# Changing a two-helix minibinder against a fungal HIT protein

The surface this binder covers is built largely from loops, with a short helix at one side and β-strands beneath, and it mixes hydrophobic patches with charged groups. It belongs to a HIT domain-containing protein from Agaricomycotina.

Target sequence: MTSFILRSVQDRPSSYPPIDKSCTFCRIIADKSEAFVVYEDDQCMAFLDIYPLRRGHCLLIPKQHYARLADLPPELGEAMGRALPRITKAINEATGNPDLNVVCNQGYAQAVHHVHWHLVPAPIFDDGSTLSVANKLSKSSPNKKHSGKKEAEAPTHKFMLRGEMANRDFLDDDDAKVLVEKIRSKL

Starting binder: MSEKEKLLEEAEERLKKAEKKLEKVKKDIKKEEGDKDKAQKTAIALDNIQILINELKRLIEYLSS

Co-folded model of the target and the binder:
């Protein structure tokens, strides 16, 4: 049993490896034609993930290279925090999907050593709805019949099948062009 | 088999697949140490696979409750 998930502590040098000489995100900041950019200001930018978990999966990054969230200057954190709700709303409206997770990995599971926040749209069910904690709790307590209703409005096989159909390994360039314009129009 | 049991089985199958892909990606990163661009692009996939694994684990926990 050699290594489980991350190249974090055991095999990492005391400083980040030479990939910071050609950090992919720094290259996108320098040449925006390398990405499908949906948002940009003086301090941060957001673009489509090239291996999206689901349609609309974006990354939000600071324009300066900081490897760890904890080391981000407050001014950049504030700028990203102000942009995040605006970008999230635009993604929700462009995809017709109101549910989304925001994820930032620091060190653990952080493979790219430039701070990035994942904006990941939730899976969509067959009836067009999304699974959410609020909907789950609401269904278990809609007291029309004093809990006689089954609380099991569980995800269906179509939820998993939709995830499978959206699990292509890479972003489709033609759809990305359409999606970028839709997201931008909702900013 | 009930709808819940079918979904749980599917989620567990996808979790096993995602965990195998994670291990493959980790091995590929080690093999690609001499090619920093390729290793960094492979590392992007690592982030996303971990997010998927965490989502599937939460779904399985929910379905098992």

All structures and outcomes here come from computation, so every statement about binding is a prediction and none is a measurement.

The binder has 65 residues in two helices, and helix 2 makes most of the starting contacts. Each variant is made from, and compared with, the best design so far, called the parent.

## L7K and Y62E

Binder L7, in helix 1, only grazes target H157, while Y62, in helix 2, has no steady partner. The variant ranks better and becomes the parent.

The binder shifts. K7 lies against target F125, forms a salt bridge with D127 and hydrogen-bonds to S129; E62 meets L131. Binder E10 also reaches F125 and D126. Engaging this loop probably helps, though neither change is tested alone.

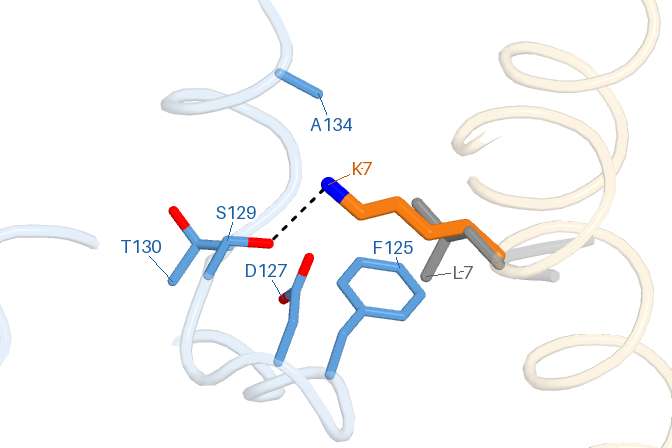
L7K near target F125, D127 and S129, with the old side chain gray (old binder overlaid on the new pose), the new one orange and target residues blue. In every panel, a dashed line is a polar contact in that particular model; some don't hold up in repeat predictions, and the text doesn't count them.

## K41L, A43M and N48Q

In helix 2, K41 and A43 brush target Y51 and A111, respectively. N48 hydrogen-bonds to target D49 and the Y51 backbone, and touches L53. Predicted affinity is far lower, with no reliable placement of the binder. Glutamine may be too long for those hydrogen bonds, but any of the changes could be responsible.

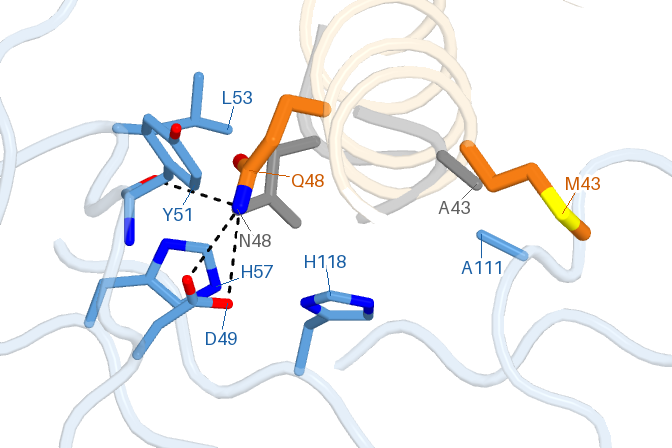
N48Q and A43M among target D49, Y51, L53 and A111.

## N48S

This time only N48 changes, the binder's link to target D49, Y51 and L53. Serine is predicted to be harmful, and the binding geometry becomes uncertain. A short hydroxyl side chain probably cannot span the partners that an amide reaches.

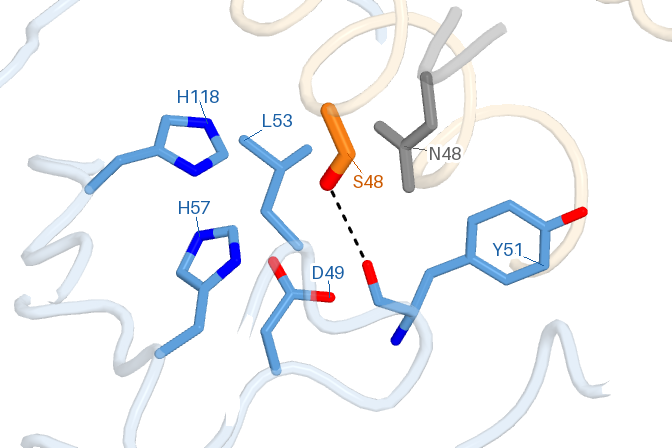
N48S beside target D49, Y51 and L53.

## K41F

Binder K41 makes only glancing contact with target Y51. With phenylalanine there, the variant ranks worse and has no dependable pose. So faint an original contact does not explain the loss.

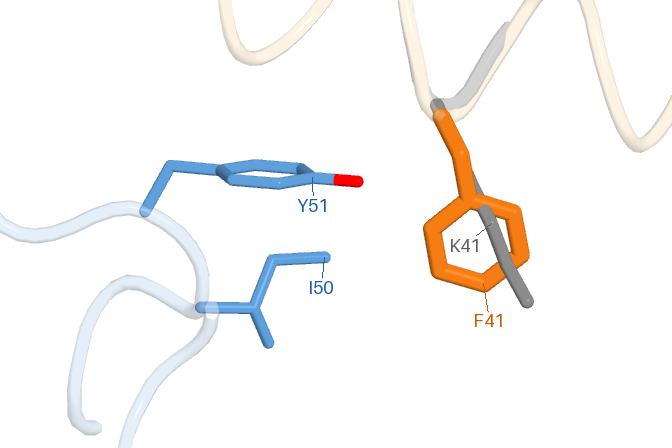
K41F overlaid on the parent's pose, near target I50 and Y51.

## K7A, I44G and E62R

Binder K7 engages target F125, D127 and S129, I44 rests against V112, and E62 touches L131. The variant is predicted to bind worse, and its position is unresolved. Alanine cannot form a salt bridge, glycine removes a hydrophobic side chain and tends to weaken helices, and arginine reverses a charge. Their effects cannot be separated.

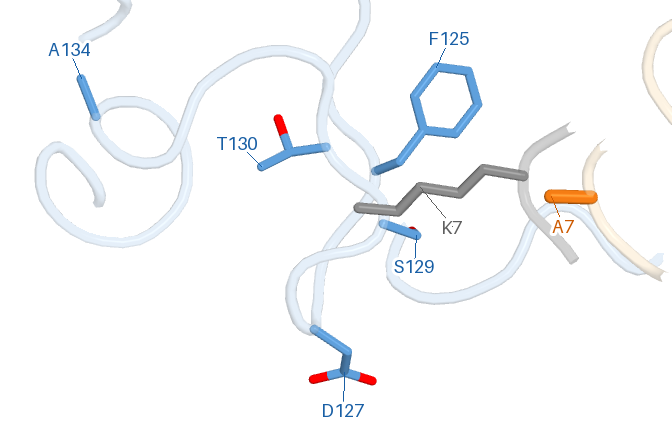
K7A near target F125, D127 and S129.

## L63P

Near the end of helix 2, L63 leans on target L131. Predicted affinity is lower, and no convincing complex emerges. Proline lacks the backbone NH that a helix needs, so it may fray this end as well as remove the leucine contact.

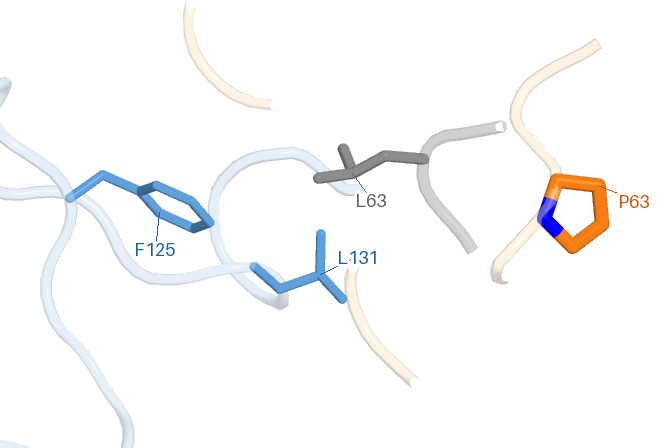
L63P overlaid on the parent's pose, with target F125 and L131.

## D28Q, D47Y and E62N

Three binder carboxylates are replaced: D28 pairs with target R168, D47 touches A111 and hydrogen-bonds to H116, and E62 meets L131. The variant ranks far worse, without a trustworthy pose. Losing the salt bridge or crowding the interface with tyrosine could each contribute.

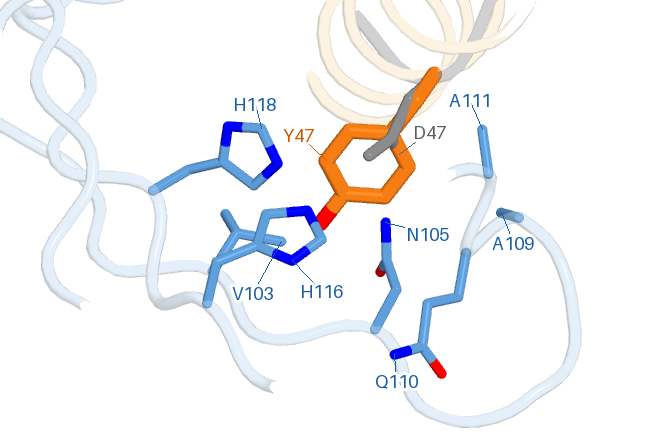
D47Y overlaid on the parent's pose, near target A109, A111, H116 and H118.

## A39K, L52E and L59F

In helix 2, A39 has no steady partner, L52 touches target L53 and E164, and L59 touches L131. Together the changes are predicted to be helpful, and all are carried forward.

K39 remains free, E52 keeps the L53 contact, and F59 reaches both F125 and L131. Binder D47 regains a hydrogen bond to the A111 backbone, while E62 and L63 leave L131. The wider hydrophobic contact of F59 is one possible reason for the gain.

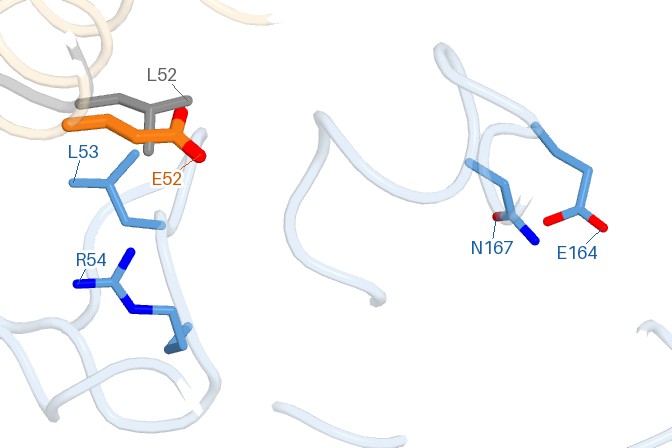
L52E among target L53, R54, E164 and N167.

## I44N, A45V and E55H

Binder I44 sits against target F25 and V112, A45 touches Y51, and E55 forms a salt bridge with R54. The variant is predicted to bind far worse and cannot be placed with confidence. A polar amide between hydrophobic partners is a plausible cost, though valine's poor helix propensity and the change at 55 may also matter.

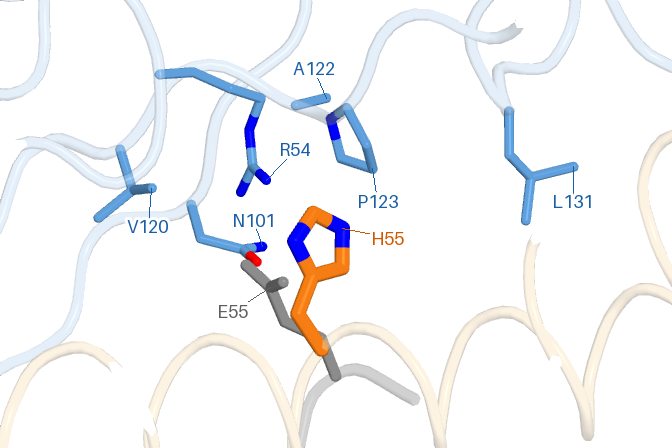
E55H near target R54, N101, V120 and P123.

## A45K

Binder A45 offers just a methyl group to target Y51. With lysine, predicted affinity is higher, making this the new parent. K45 keeps the Y51 contact and extends to a salt bridge with D169. Lysine probably suits the spot because its hydrocarbon stem can lie along the ring while its tip reaches the acid.

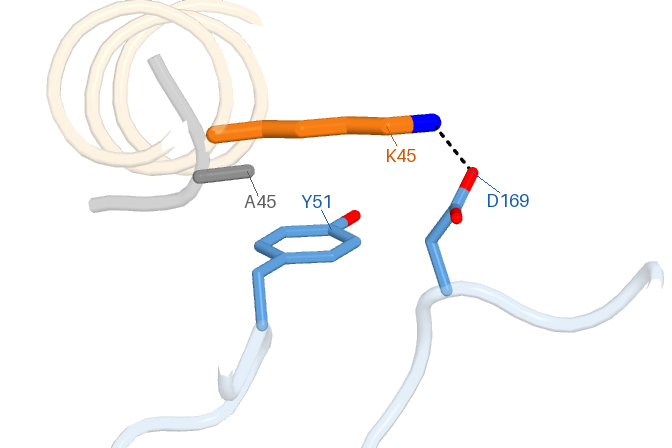
A45K with target Y51 and D169.

## E10F

In helix 1, E10 lies against target F125 and D126, close to the latter's like charge. The variant ranks worse. The binder shifts, F10 only skims F159 and L161, and binder R14 loses its hydrogen bond to the I124 backbone. Any relief of repulsion seems outweighed by a poorer fit to this loop.

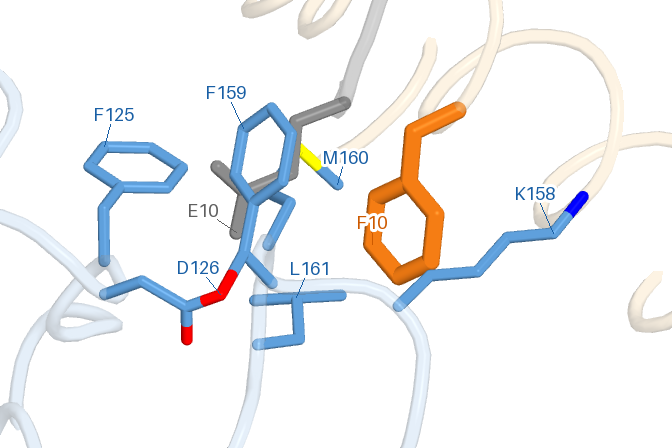
E10F with target F125, D126, F159 and L161.

## I44M

In the current parent, binder I44 touches only target V112. Methionine is predicted to bind better and is kept. M44 contacts F25, I50 and V112, and binder R14 gains a salt bridge with D126. The longer, flexible side chain probably fills this hydrophobic patch more fully.

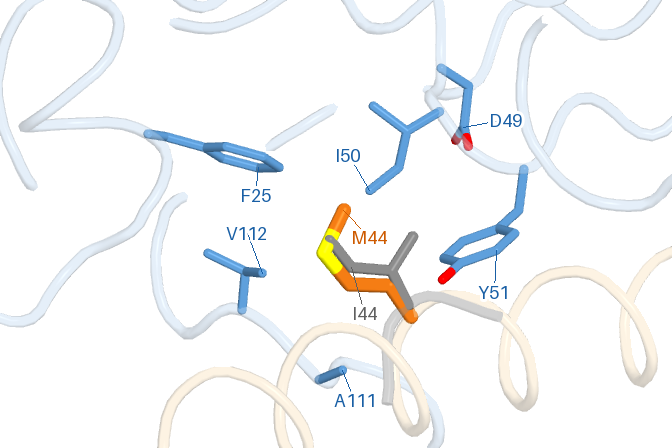
I44M among target F25, I50 and V112.

## N48S in the M44 parent

Binder N48 still links target D49, Y51 and L53. Replacing it with serine here gives a variant that ranks far worse. The pose shifts, and S48 keeps the Y51 backbone hydrogen bond but loses D49 and L53. This supports the inference that the site needs asparagine's reach and its capacity to both donate and accept hydrogen bonds.

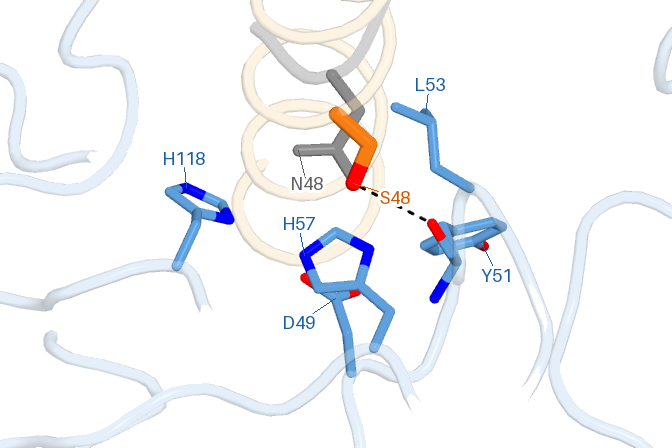
N48S in the M44 parent, beside target D49, Y51 and L53.

## E10F and A11F

Binder E10 touches target F125 and D126 and hydrogen-bonds to the D126 backbone; A11 has no steady contact. The pair is predicted to be harmful. In a shifted pose, F10 meets F125, F159 and L161, and F11 meets F125 and L131, but binder R14 loses both I124 and D126. The added hydrophobic contact apparently fails to repay the lost polar ones.

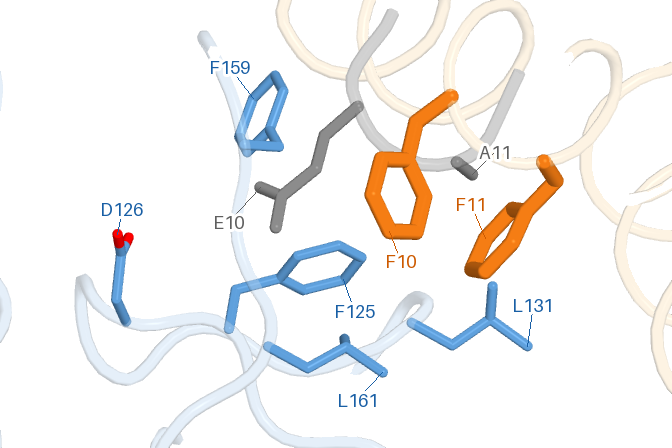
E10F and A11F among target F125, L131, F159 and L161.

## N54Q

Binder N54, in helix 2, has no steady target contact. Lengthening it to glutamine lowers predicted affinity. Q54 just brushes target V103, N105 and A109, which offers no clear reason for the decline.

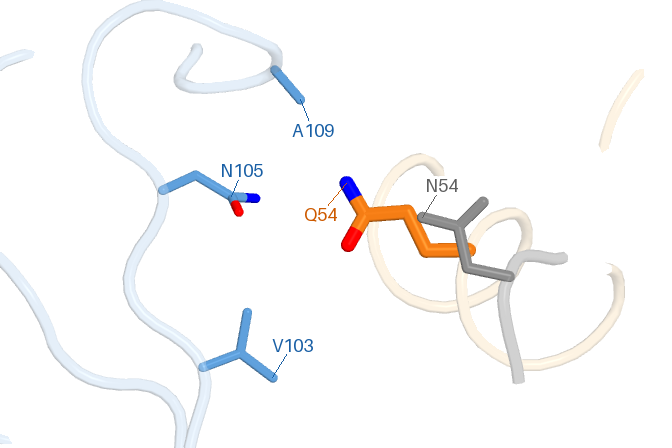
N54Q near target V103, N105 and A109.

## S2G

S2, at the binder's N-terminus, has no lasting partner. Glycine is predicted to be harmless, ranking about the same, and the parent stays. G2 is equally uninvolved, which probably explains the tolerance.

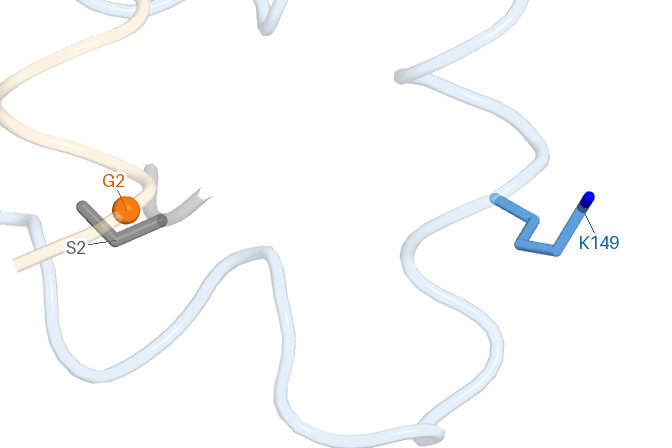
S2G with target K149.

## S65Q

The binder's C-terminal S65 also lacks steady contact. Predicted affinity is essentially unchanged, and the change is not kept. Q65 finds no partner either. The salt bridge from binder R14 to target D126 disappears, suggesting that it matters little by itself.

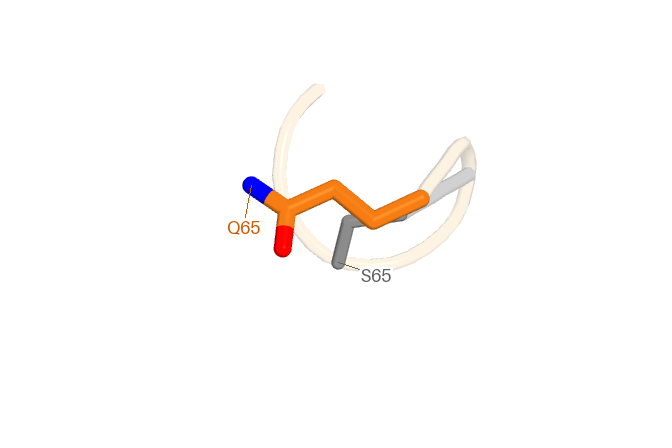
S65Q, with no target residue close enough to draw.

## K41R, E55I and F59N

Binder K41 touches target I50, E55 pairs with R54, and F59 lies against F125 and L131. The variant ranks better and becomes the parent.

R41 keeps I50, I55 settles against N101, V120 and P123, and N59 retains only L131. Binder E52 takes over the R54 salt bridge, and L63 returns to L131. Adding hydrophobic contact while preserving the charge pair may explain the gain, but no change is isolated. Evidently position 59 need not be aromatic.

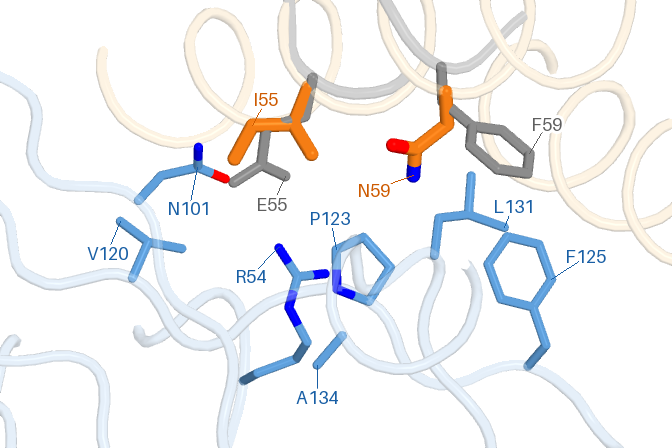
E55I and F59N near target R54, N101, V120, P123, F125 and L131.

## The resulting design

That variant is the overall best. It ranks far better than the start and has a confidently predicted interface. It carries L7K, A39K, K41R, I44M, A45K, L52E, E55I, L59N and Y62E.

Final binder: MSEKEKKLEEAEERLKKAEKKLEKVKKDIKKEEGDKDKKQRTAMKLDNIQIEINILKRNIEELSS

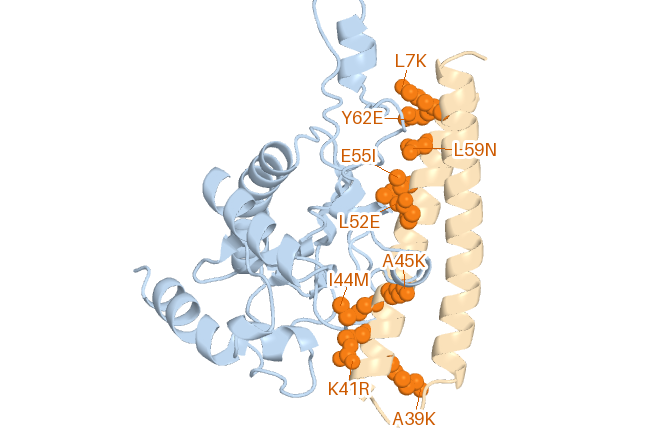
The final complex, with the target pale blue, the binder pale orange and side chains that differ from the start as orange spheres.

## What this target wants

Along helix 2, the predictions favor asparagine at binder position 48 for target D49 and the Y51 backbone, a flexible hydrophobic methionine at 44 for F25, I50 and V112, and lysine at 45 for Y51 and D169. Single changes support all three.

Less directly, they favor hydrophobic residues at binder 51 and 55 over the target's strands, an acid at 52 for R54, and leucine at 63 for F125 and L131. Binder D37, Q40 and D47 supply polar contacts to target R27, T24 and A111. In helix 1, the favored arrangement has K7, E10 and R14 holding the target loop from I124 to S129, with K21 reaching D169.

The predictions disfavor serine at binder 48, phenylalanine at 10 or 41, glutamine at 54 and proline at 63. Glycine or asparagine at 44 and tyrosine at 47 are suspect, but appear only in combinations. The changes at the binder's tips make little predicted difference.